Recognition of a Bacillus sporulation protein by a designed minibinder

The surface that the binder covers on the sporulation protein of Bacillus sp. HMF5848 is built mostly from beta strands. It presents exposed backbone groups and a patch of aliphatic and aromatic side chains, with acidic and basic residues nearby.

The target sequence is: MMLWNYMSFSKIGTARVDLILPKDTYSPGDIIKGYYFIVGGARKQQVNRIESDFILFNQTEGTKKVIDFTTILTSKMITSAEENTFPFAFKIPFDIPFSSNDVSYYFHTRIAFHKGIESKDQDSIIIV

The starting minibinder, 73 residues long, is: MVEIKIDDDGNYYADIQIPETGKLLRFYLIKKEDGEEVLANVVGGKDVTKEQLEKAGKEALKEIKKVKKEEKQ

Predicted starting complex, target first:
């Protein structure tokens, strides 16, 4: 158990987001269907967007490229400590390389609240 | 001209063309388990601003709701 990671993740009063995917391995052209799990912070906040960037990381070059992204548009009020879910769907582009020692993929997820406060998450997948 | 279609899961979707670039954004209206509907952009969101995305989403929602209202009649 990494108490440091838990404390870094669990700022008092900060809402949290986690992207939940049904599996970790997909092929080009697949549609991923999953969901976002959100736990409200200390205050009631209006969620305006939940955004996930699909990122290619090239380990050899040390570079990142946003391949595409998906967005949920909402005006849902999330109350303190409330657990809520939102749908996630994303189509993997056809013309991307398979995962390898040099190429890895992940989603970088953000919540945009009405007042501009963000919570973040990252989720790796494998393209075969 | 906005075409409203239904996918195999019964979700309405619309393709919205961005006037400035001509790019096509696809929006799905997805019903959550609690009955709440949310709008999800799945196709064509890259290379647009947040403002363009939000504007296109509002148009998509408006057009989908028109079709749903007509079907109630």
């Amino acid at each position: 158990m990494m108490l440091w990671n838990y404390m870094s993740f669990s700022k008092i009063g900060t809402a949290r987001v986690d992207l939940i995917l049904p599996k970790d391995t997909y092929s080009p052209g697949d549609i991923i269907k999953g969901y976002y799990f959100i736990v409200g912070g200390a205050r009631k906040q209006q969620v305006n967007r939940i955004e996930s960037d699909f990122i290619l990381f090239n380990q050899t070059e040390g570079t990142k490229k946003v391949i595409d992204f998906t967005t949920i548009l909402t005006s849902k009020m999330i109350t303190s400590a409330e657990e809520n879910t939102f749908p996630f769907a994303f189509k993997i582009p056809f013309d991307i390389p398979f995962s390898s020692n040099d190429v890895s993929y992940y989603f970088h997820t953000r919540i945009a609240f009405h007042k501009g406060i963000e919570s973040k998450d990252q989720d790796s997948i494998i393209i075969v | 001209m906005v075409e409203i279609k239904i996918d195999d899961d019964g979700n309405y979707y619309a393709d919205i063309q961005i006037p400035e670039t001509g790019k096509l954004l696809r929006f799905y209206l997805i019903k959550k388990e609690d009955g709440e509907e949310v709008l999800a952009n799945v196709v064509g969101g890259k290379d647009v601003t947040k403002e363009q995305l939000e504007k296109a989403g509002k148009e998509a929602l408006k057009e989908i709701k028109k079709v749903k209202k007509e079907e109630k009649q």

All structures here are computed, and every effect on binding is estimated from the modelled interface rather than measured. Each trial is built on, and compared with, the best design so far, called the incumbent. Replacements always refer to the binder.

At the start, the binder's fourth strand pairs with the target backbone at Thr71 and Leu73, and its third strand reaches target Asn84, Thr85 and Pro87. The loop after the fourth strand passes target Asp68 and Phe69 and leads into a helix that lies against target Arg49 and Thr71.

Trial 1, p.Lys32Gly in the third strand, is predicted to be deleterious. The lysine hydrogen bonds to target Asn84 and the backbone of Thr85, and rests against Pro87. The glycine variant cannot be placed reliably on the target, so its contacts are unknown. Glycine allows great backbone freedom and may unsettle the strand.

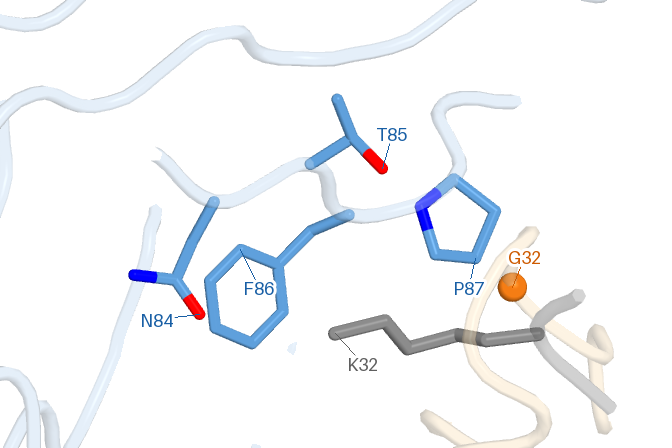
The p.Lys32Gly site, with the old side chain in gray, the new residue in orange and target Asn84, Thr85, Phe86 and Pro87 in blue. Dashes in these pictures mark polar contacts in a single prediction; the text counts only contacts that most of the models share.

In trial 2, p.Leu39Lys in the fourth strand is predicted to be deleterious. The leucine engages target Leu73 through both backbone pairing and nonpolar contact. No dependable binding mode emerges with lysine, whose charged tip is plausibly a poor partner for a hydrocarbon side chain.

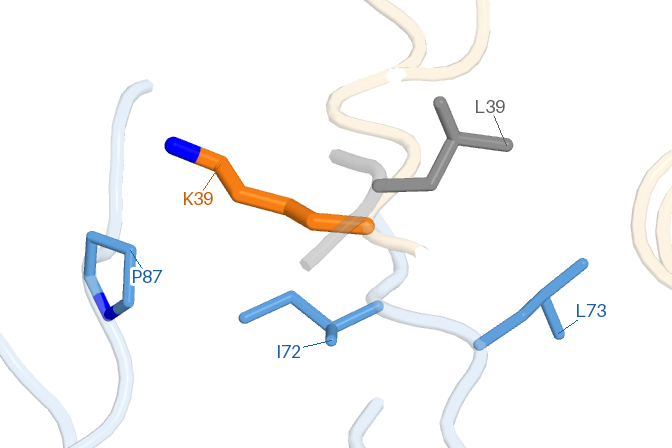
The p.Leu39Lys site with target Ile72, Leu73 and Pro87.

Trial 3 introduces p.Ala40Tyr, one step along the strand, and is predicted to be deleterious. The alanine only grazes target Thr71 and Ile72, and the tyrosine variant has no well-defined position on the target. A rigid ring with a polar hydroxyl may be hard to accommodate here.

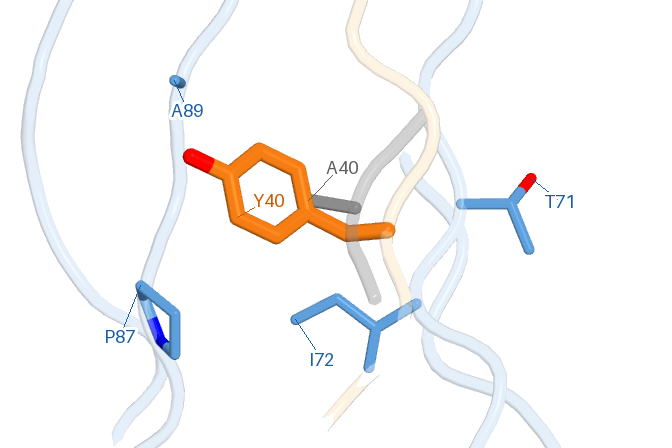
The p.Ala40Tyr site with target Thr71, Ile72, Pro87 and Ala89.

The pair in trial 4, p.Asn41Phe/p.Lys46Ala, is predicted to be deleterious. Binder Asn41 uses its strand backbone to hydrogen bond with target Thr70 and Thr71. Binder Lys46, in the following loop, bonds to target Ile67 and Asp68 and leans on Phe69. The new complex is too uncertain to interpret, and neither replacement can be blamed alone.

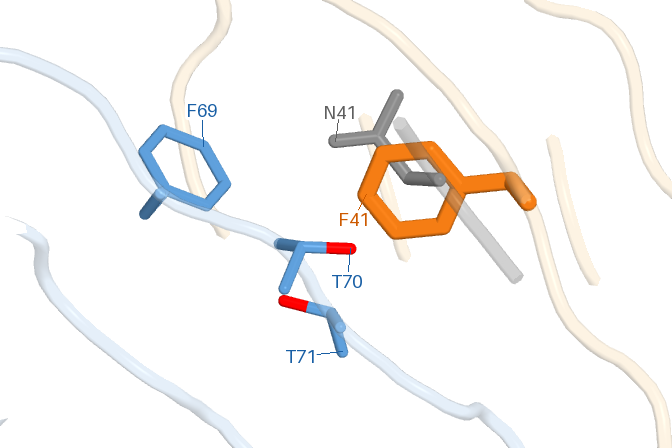
The p.Asn41Phe site with target Phe69, Thr70 and Thr71.

Trial 5, p.Lys46Met, is predicted to be neutral. Methionine gives up the hydrogen bonds to target Ile67 and Asp68, but keeps contact with Phe69 and reaches Val66. Nonpolar contact may roughly compensate for the polar interactions lost. The starting design remains the incumbent.

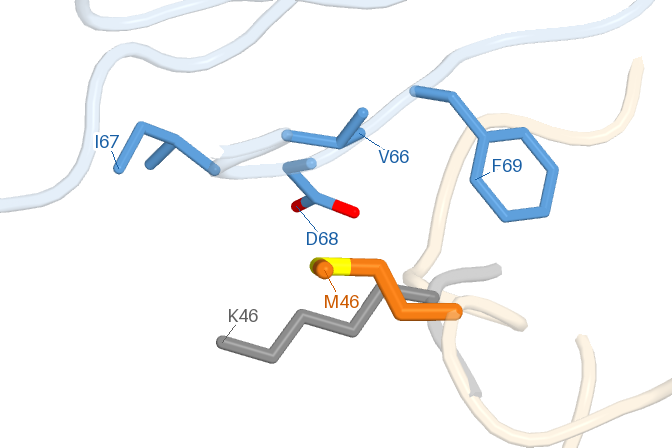
The p.Lys46Met site with target Val66, Ile67, Asp68 and Phe69.

In trial 6, the loop replacement p.Val43Asn is predicted to be beneficial. Valine makes no consistent contact, and asparagine only brushes target Asp68, Phe69 and Lys91. However, binder Gly44 and Gly45 gain backbone hydrogen bonds to target Asp68. Asparagine accepts backbone conformations that beta-branched valine disfavors, so it may help the loop settle against the target. The variant becomes the incumbent.

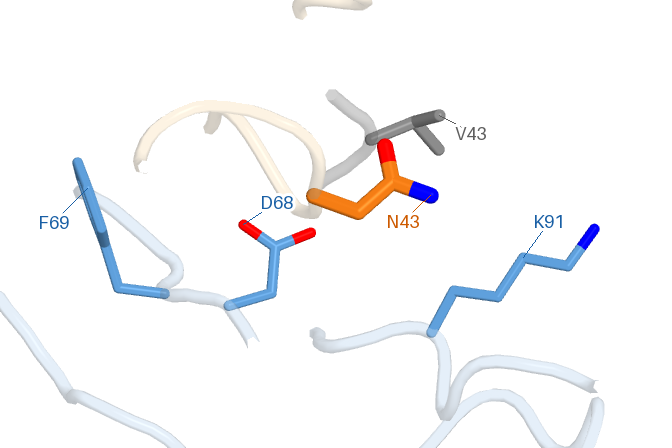
The p.Val43Asn site with target Asp68, Phe69 and Lys91.

Trial 7 combines p.Val42Gly/p.Lys46Phe and is predicted to be deleterious. In the incumbent, Val42 ends the fourth strand, touching target Ala89 and pairing with the backbone of Lys91, and glycine retains neither interaction. Binder residue 46 shifts from target Asp68 and Phe69 to Val66, Ile67 and Asp68. Binder Gly45 loses its bond to target Asp68, although binder Phe27 gains contact with target Leu73. Either replacement could be disturbing the junction of strand and loop.

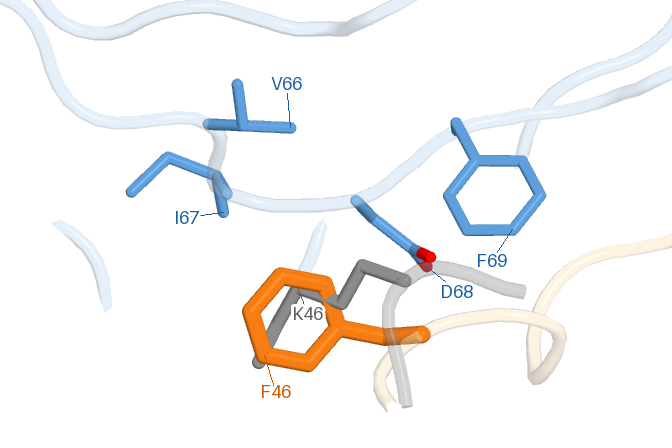
The p.Lys46Phe site with target Val66, Ile67, Asp68 and Phe69.

For trial 8, p.Lys32Arg/p.Asn41Arg, the predicted effect is deleterious. Both positions keep their hydrogen bonds. Binder Arg41 adds a salt bridge to target Asp68 and a bond to the Phe69 backbone, while binder Asp34 gains a salt bridge to target Lys76. Binder Arg32 touches target Phe86 but also brings positive charge near Lys76. Repulsion or the cost of immobilizing long side chains may offset the gains, but the contacts give no clear explanation.

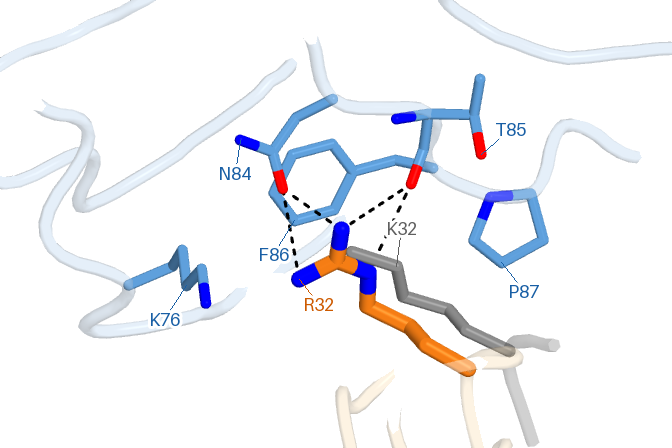
The p.Lys32Arg site with target Lys76, Asn84, Thr85, Phe86 and Pro87.

Trial 9, p.Ala40Met/p.Val42Ala in the fourth strand, is predicted to be strongly beneficial. Where alanine scarcely reaches the target, binder Met40 lies against target Ile72 and Ala89. Binder Ala42 keeps contact with target Ala89, and its backbone bonds to Thr70 instead of Lys91. Binder Glu54 loses some contact with target Arg49. Flexible methionine may fit the nonpolar patch better than tyrosine, perhaps aided by a smaller neighbor, but the two contributions cannot be separated. Both replacements are carried forward.

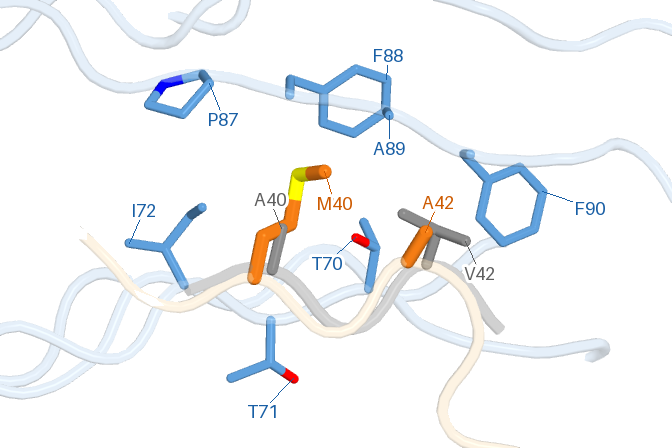
The p.Ala40Met/p.Val42Ala sites with target Thr70, Ile72, Pro87, Ala89 and their neighbors.

In trial 10, p.Val38Tyr/p.Glu54Leu is predicted to be strongly deleterious. In the fourth strand, tyrosine meets the same target residues as valine: Ile72, Thr74, Phe86 and Pro87. Yet binder Ile30, Met40 and Ala42 lose their respective interactions with target Pro87, Ile72 and Thr70, suggesting that the ring displaces its neighbors. In the helix, leucine touches target Arg49 but cannot preserve the salt bridge. Either change may contribute.

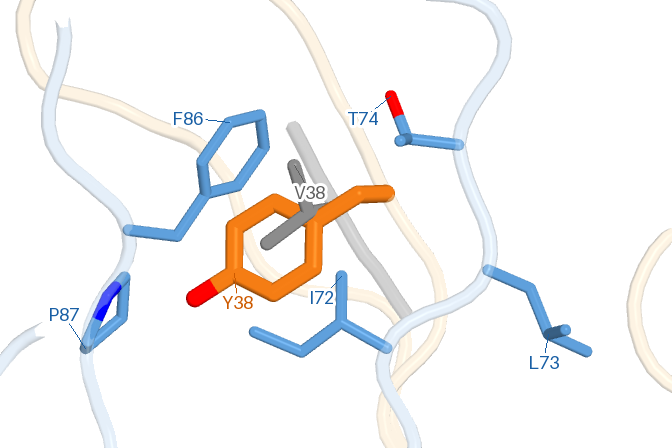
The p.Val38Tyr site with target Ile72, Leu73, Thr74, Phe86 and Pro87.

Trial 11 pairs loop and helix replacements, p.Gly45Leu/p.Glu54Asp, and is predicted to be strongly deleterious. Leucine loses the glycine's backbone bond to target Asp68 and only skims Asp68 and Phe69, whereas aspartate maintains the salt bridge to target Arg49. This suggests a loop shape that depends on glycine, although the shorter acid may also carry a cost.

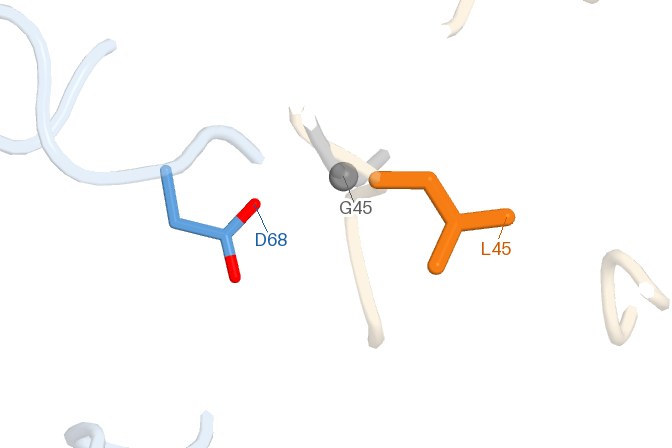
The p.Gly45Leu site with target Asp68.

The loop replacement in trial 12, p.Gly44Pro, is predicted to be strongly beneficial. Glycine makes backbone hydrogen bonds to target Asp68 and Phe69. Proline, which has no amide hydrogen, instead rests against Phe69. Binder Asn43 takes over backbone pairing with target Phe69 and gains contact with Phe90, while releasing a bond to Asp68. Binder Ala42 loses its interactions with target Thr70 and Ala89. Proline plausibly holds the loop in a complementary shape while adding nonpolar contact. This variant becomes the incumbent.

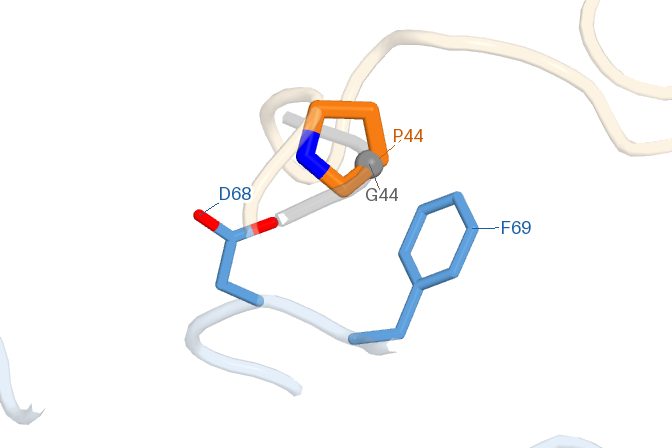
The p.Gly44Pro site with target Asp68 and Phe69.

Trial 13, p.Leu39Phe, is predicted to be strongly deleterious. Phenylalanine preserves both backbone pairing and side-chain contact with target Leu73, and binder Asn43 regains its bond to target Asp68. These contacts do not explain the decline. Together with the lysine result, it suggests that shape matters here as well as hydrophobicity.

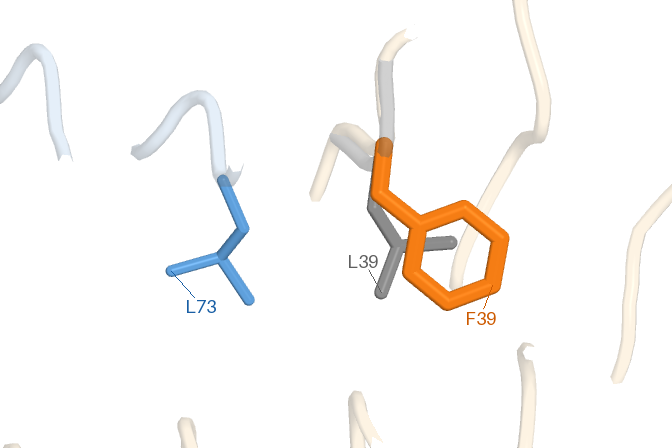
The p.Leu39Phe site with target Leu73.

In trial 14, p.Asn43Met is predicted to be strongly deleterious. The incumbent's asparagine bonds to the backbones of target Phe69 and Lys91 and sits against Phe90 and Lys91, whereas methionine makes no lasting contact. Binder Lys32 and Val38 also lose contact with target Phe86 and Thr74, respectively, and the salt bridge to target Lys76 passes from binder Asp34 to Glu36. The short polar amide appears to secure the loop in a way that neither methionine nor valine can.

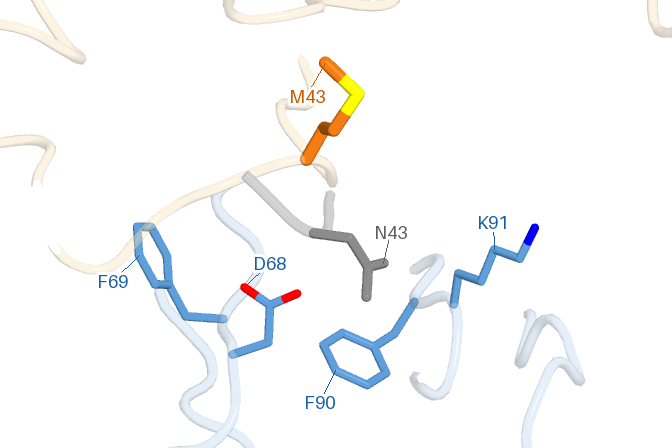
The p.Asn43Met site with target Asp68, Phe69, Phe90 and Lys91.

Trial 15 introduces p.Asn41Thr, which is predicted to be deleterious. The backbone bonds to target Thr70 and Thr71 persist, and binder Leu53 gains contact with target Phe69 and Leu73. Threonine generally suits strands, and the contacts leave this result unexplained.

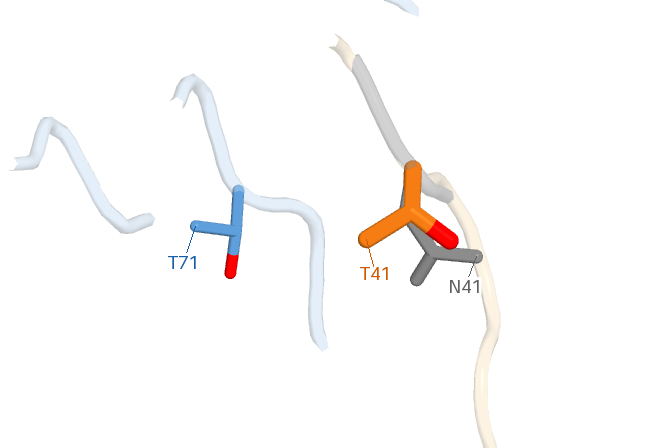
The p.Asn41Thr site with target Thr71.

The replacement in trial 16, p.Lys32Thr, is predicted to be neutral. Threonine loses the lysine's bonds to target Asn84 and Thr85 and its contact with Phe86, and only grazes Thr85 and Pro87. Those interactions therefore seem dispensable in this incumbent, consistent with the earlier glycine having disturbed the strand itself. Lysine is retained.

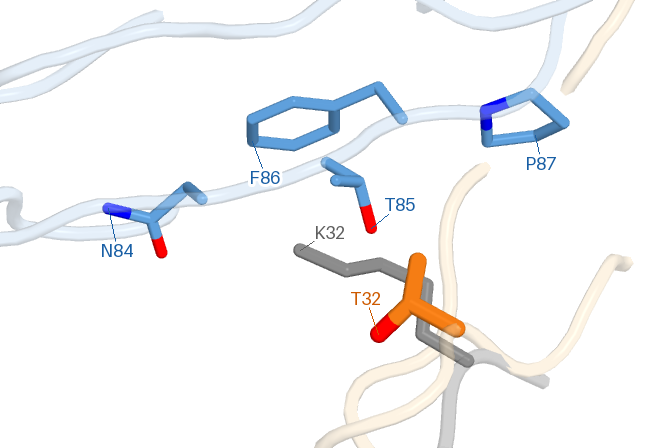
The p.Lys32Thr site with target Asn84, Thr85, Phe86 and Pro87.

Trial 17, p.Glu36Val early in the fourth strand, is predicted to be strongly deleterious. Both residues touch target Lys76, but valine removes a negative charge beside it. Binder Val38 loses contact with target Thr74 and Pro87, while binder Asp34, Glu37 and Asn43 gain interactions with target Lys76, Thr74 and Asp68, respectively. Poorer charge complementarity and looser seating of the strand may outweigh these additions.

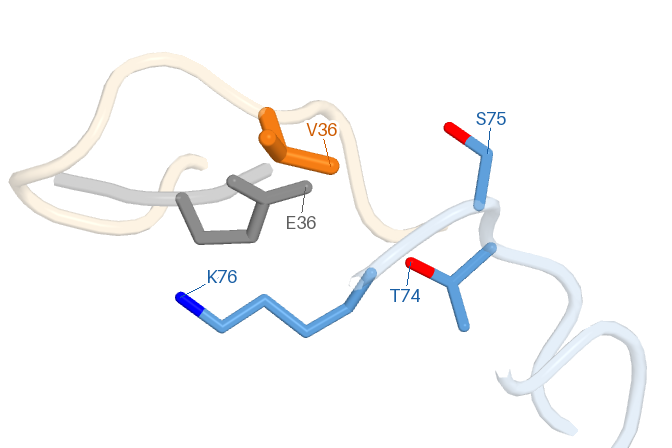
The p.Glu36Val site with target Thr74, Ser75 and Lys76.

In trial 18, the helix replacement p.Lys50Gln is predicted to be neutral. Lysine forms a salt bridge with target Glu51 but lies near the positive charge of Arg110. Glutamine exchanges both for a hydrogen bond and close contact with target Arg49. Gains and losses apparently balance, and the incumbent stands.

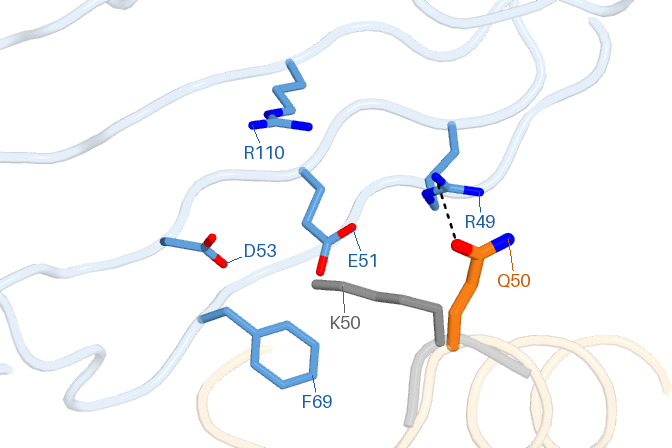
The p.Lys50Gln site with target Arg49, Glu51, Asp53, Phe69 and Arg110.

The best design overall is that of trial 12, carrying p.Ala40Met/p.Val42Ala/p.Val43Asn/p.Gly44Pro. Together these replacements are predicted to be strongly beneficial relative to the start, and the interface is modelled with confidence.

Its sequence is: MVEIKIDDDGNYYADIQIPETGKLLRFYLIKKEDGEEVLMNANPGKDVTKEQLEKAGKEALKEIKKVKKEEKQ

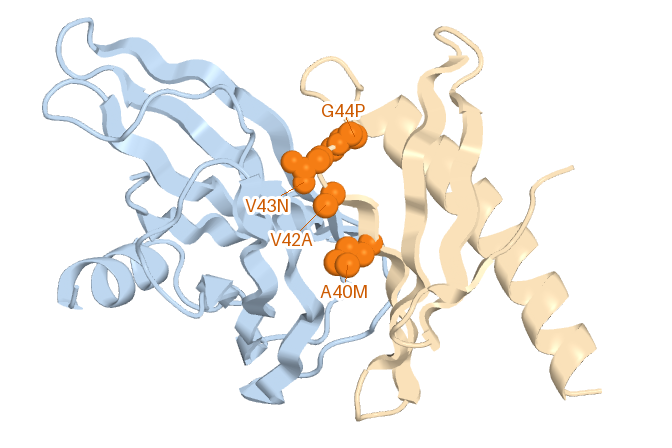
The whole final complex, with the target in pale blue, the binder in pale orange and side chains that differ from the start as orange spheres.

For this target, the predictions favor a binder strand that pairs with target Thr71 and Leu73 and presents aliphatic side chains. Binder Val38 and Met40 cover the patch around target Ile72, Pro87 and Ala89, with the methionine accompanied by a small Ala42, and binder Leu39 meets target Leu73. Asparagine remains the preferred residue at binder position 41. In the binder loop, they favor polar Asn43, rigid Pro44 and unhindered Gly45, which together engage target Asp68, Phe69, Phe90 and Lys91. At the margins, the favored design keeps acidic side chains near target Lys76 and Arg49, while binder positions 32 and 50 tolerate threonine and glutamine, respectively.

The predictions disfavor aromatic rings at binder positions 39 and 40, lysine at 39, glycine at 32, threonine at 41 and nonpolar residues at 36 and 43. Paired replacements cast less certain doubt on rings at 38, 41 and 46, arginines at 32 and 41, glycine at 42 and bulk at 45. Overall, the modelled interface rewards a closely fitting strand and loop more than the simple addition of contacts.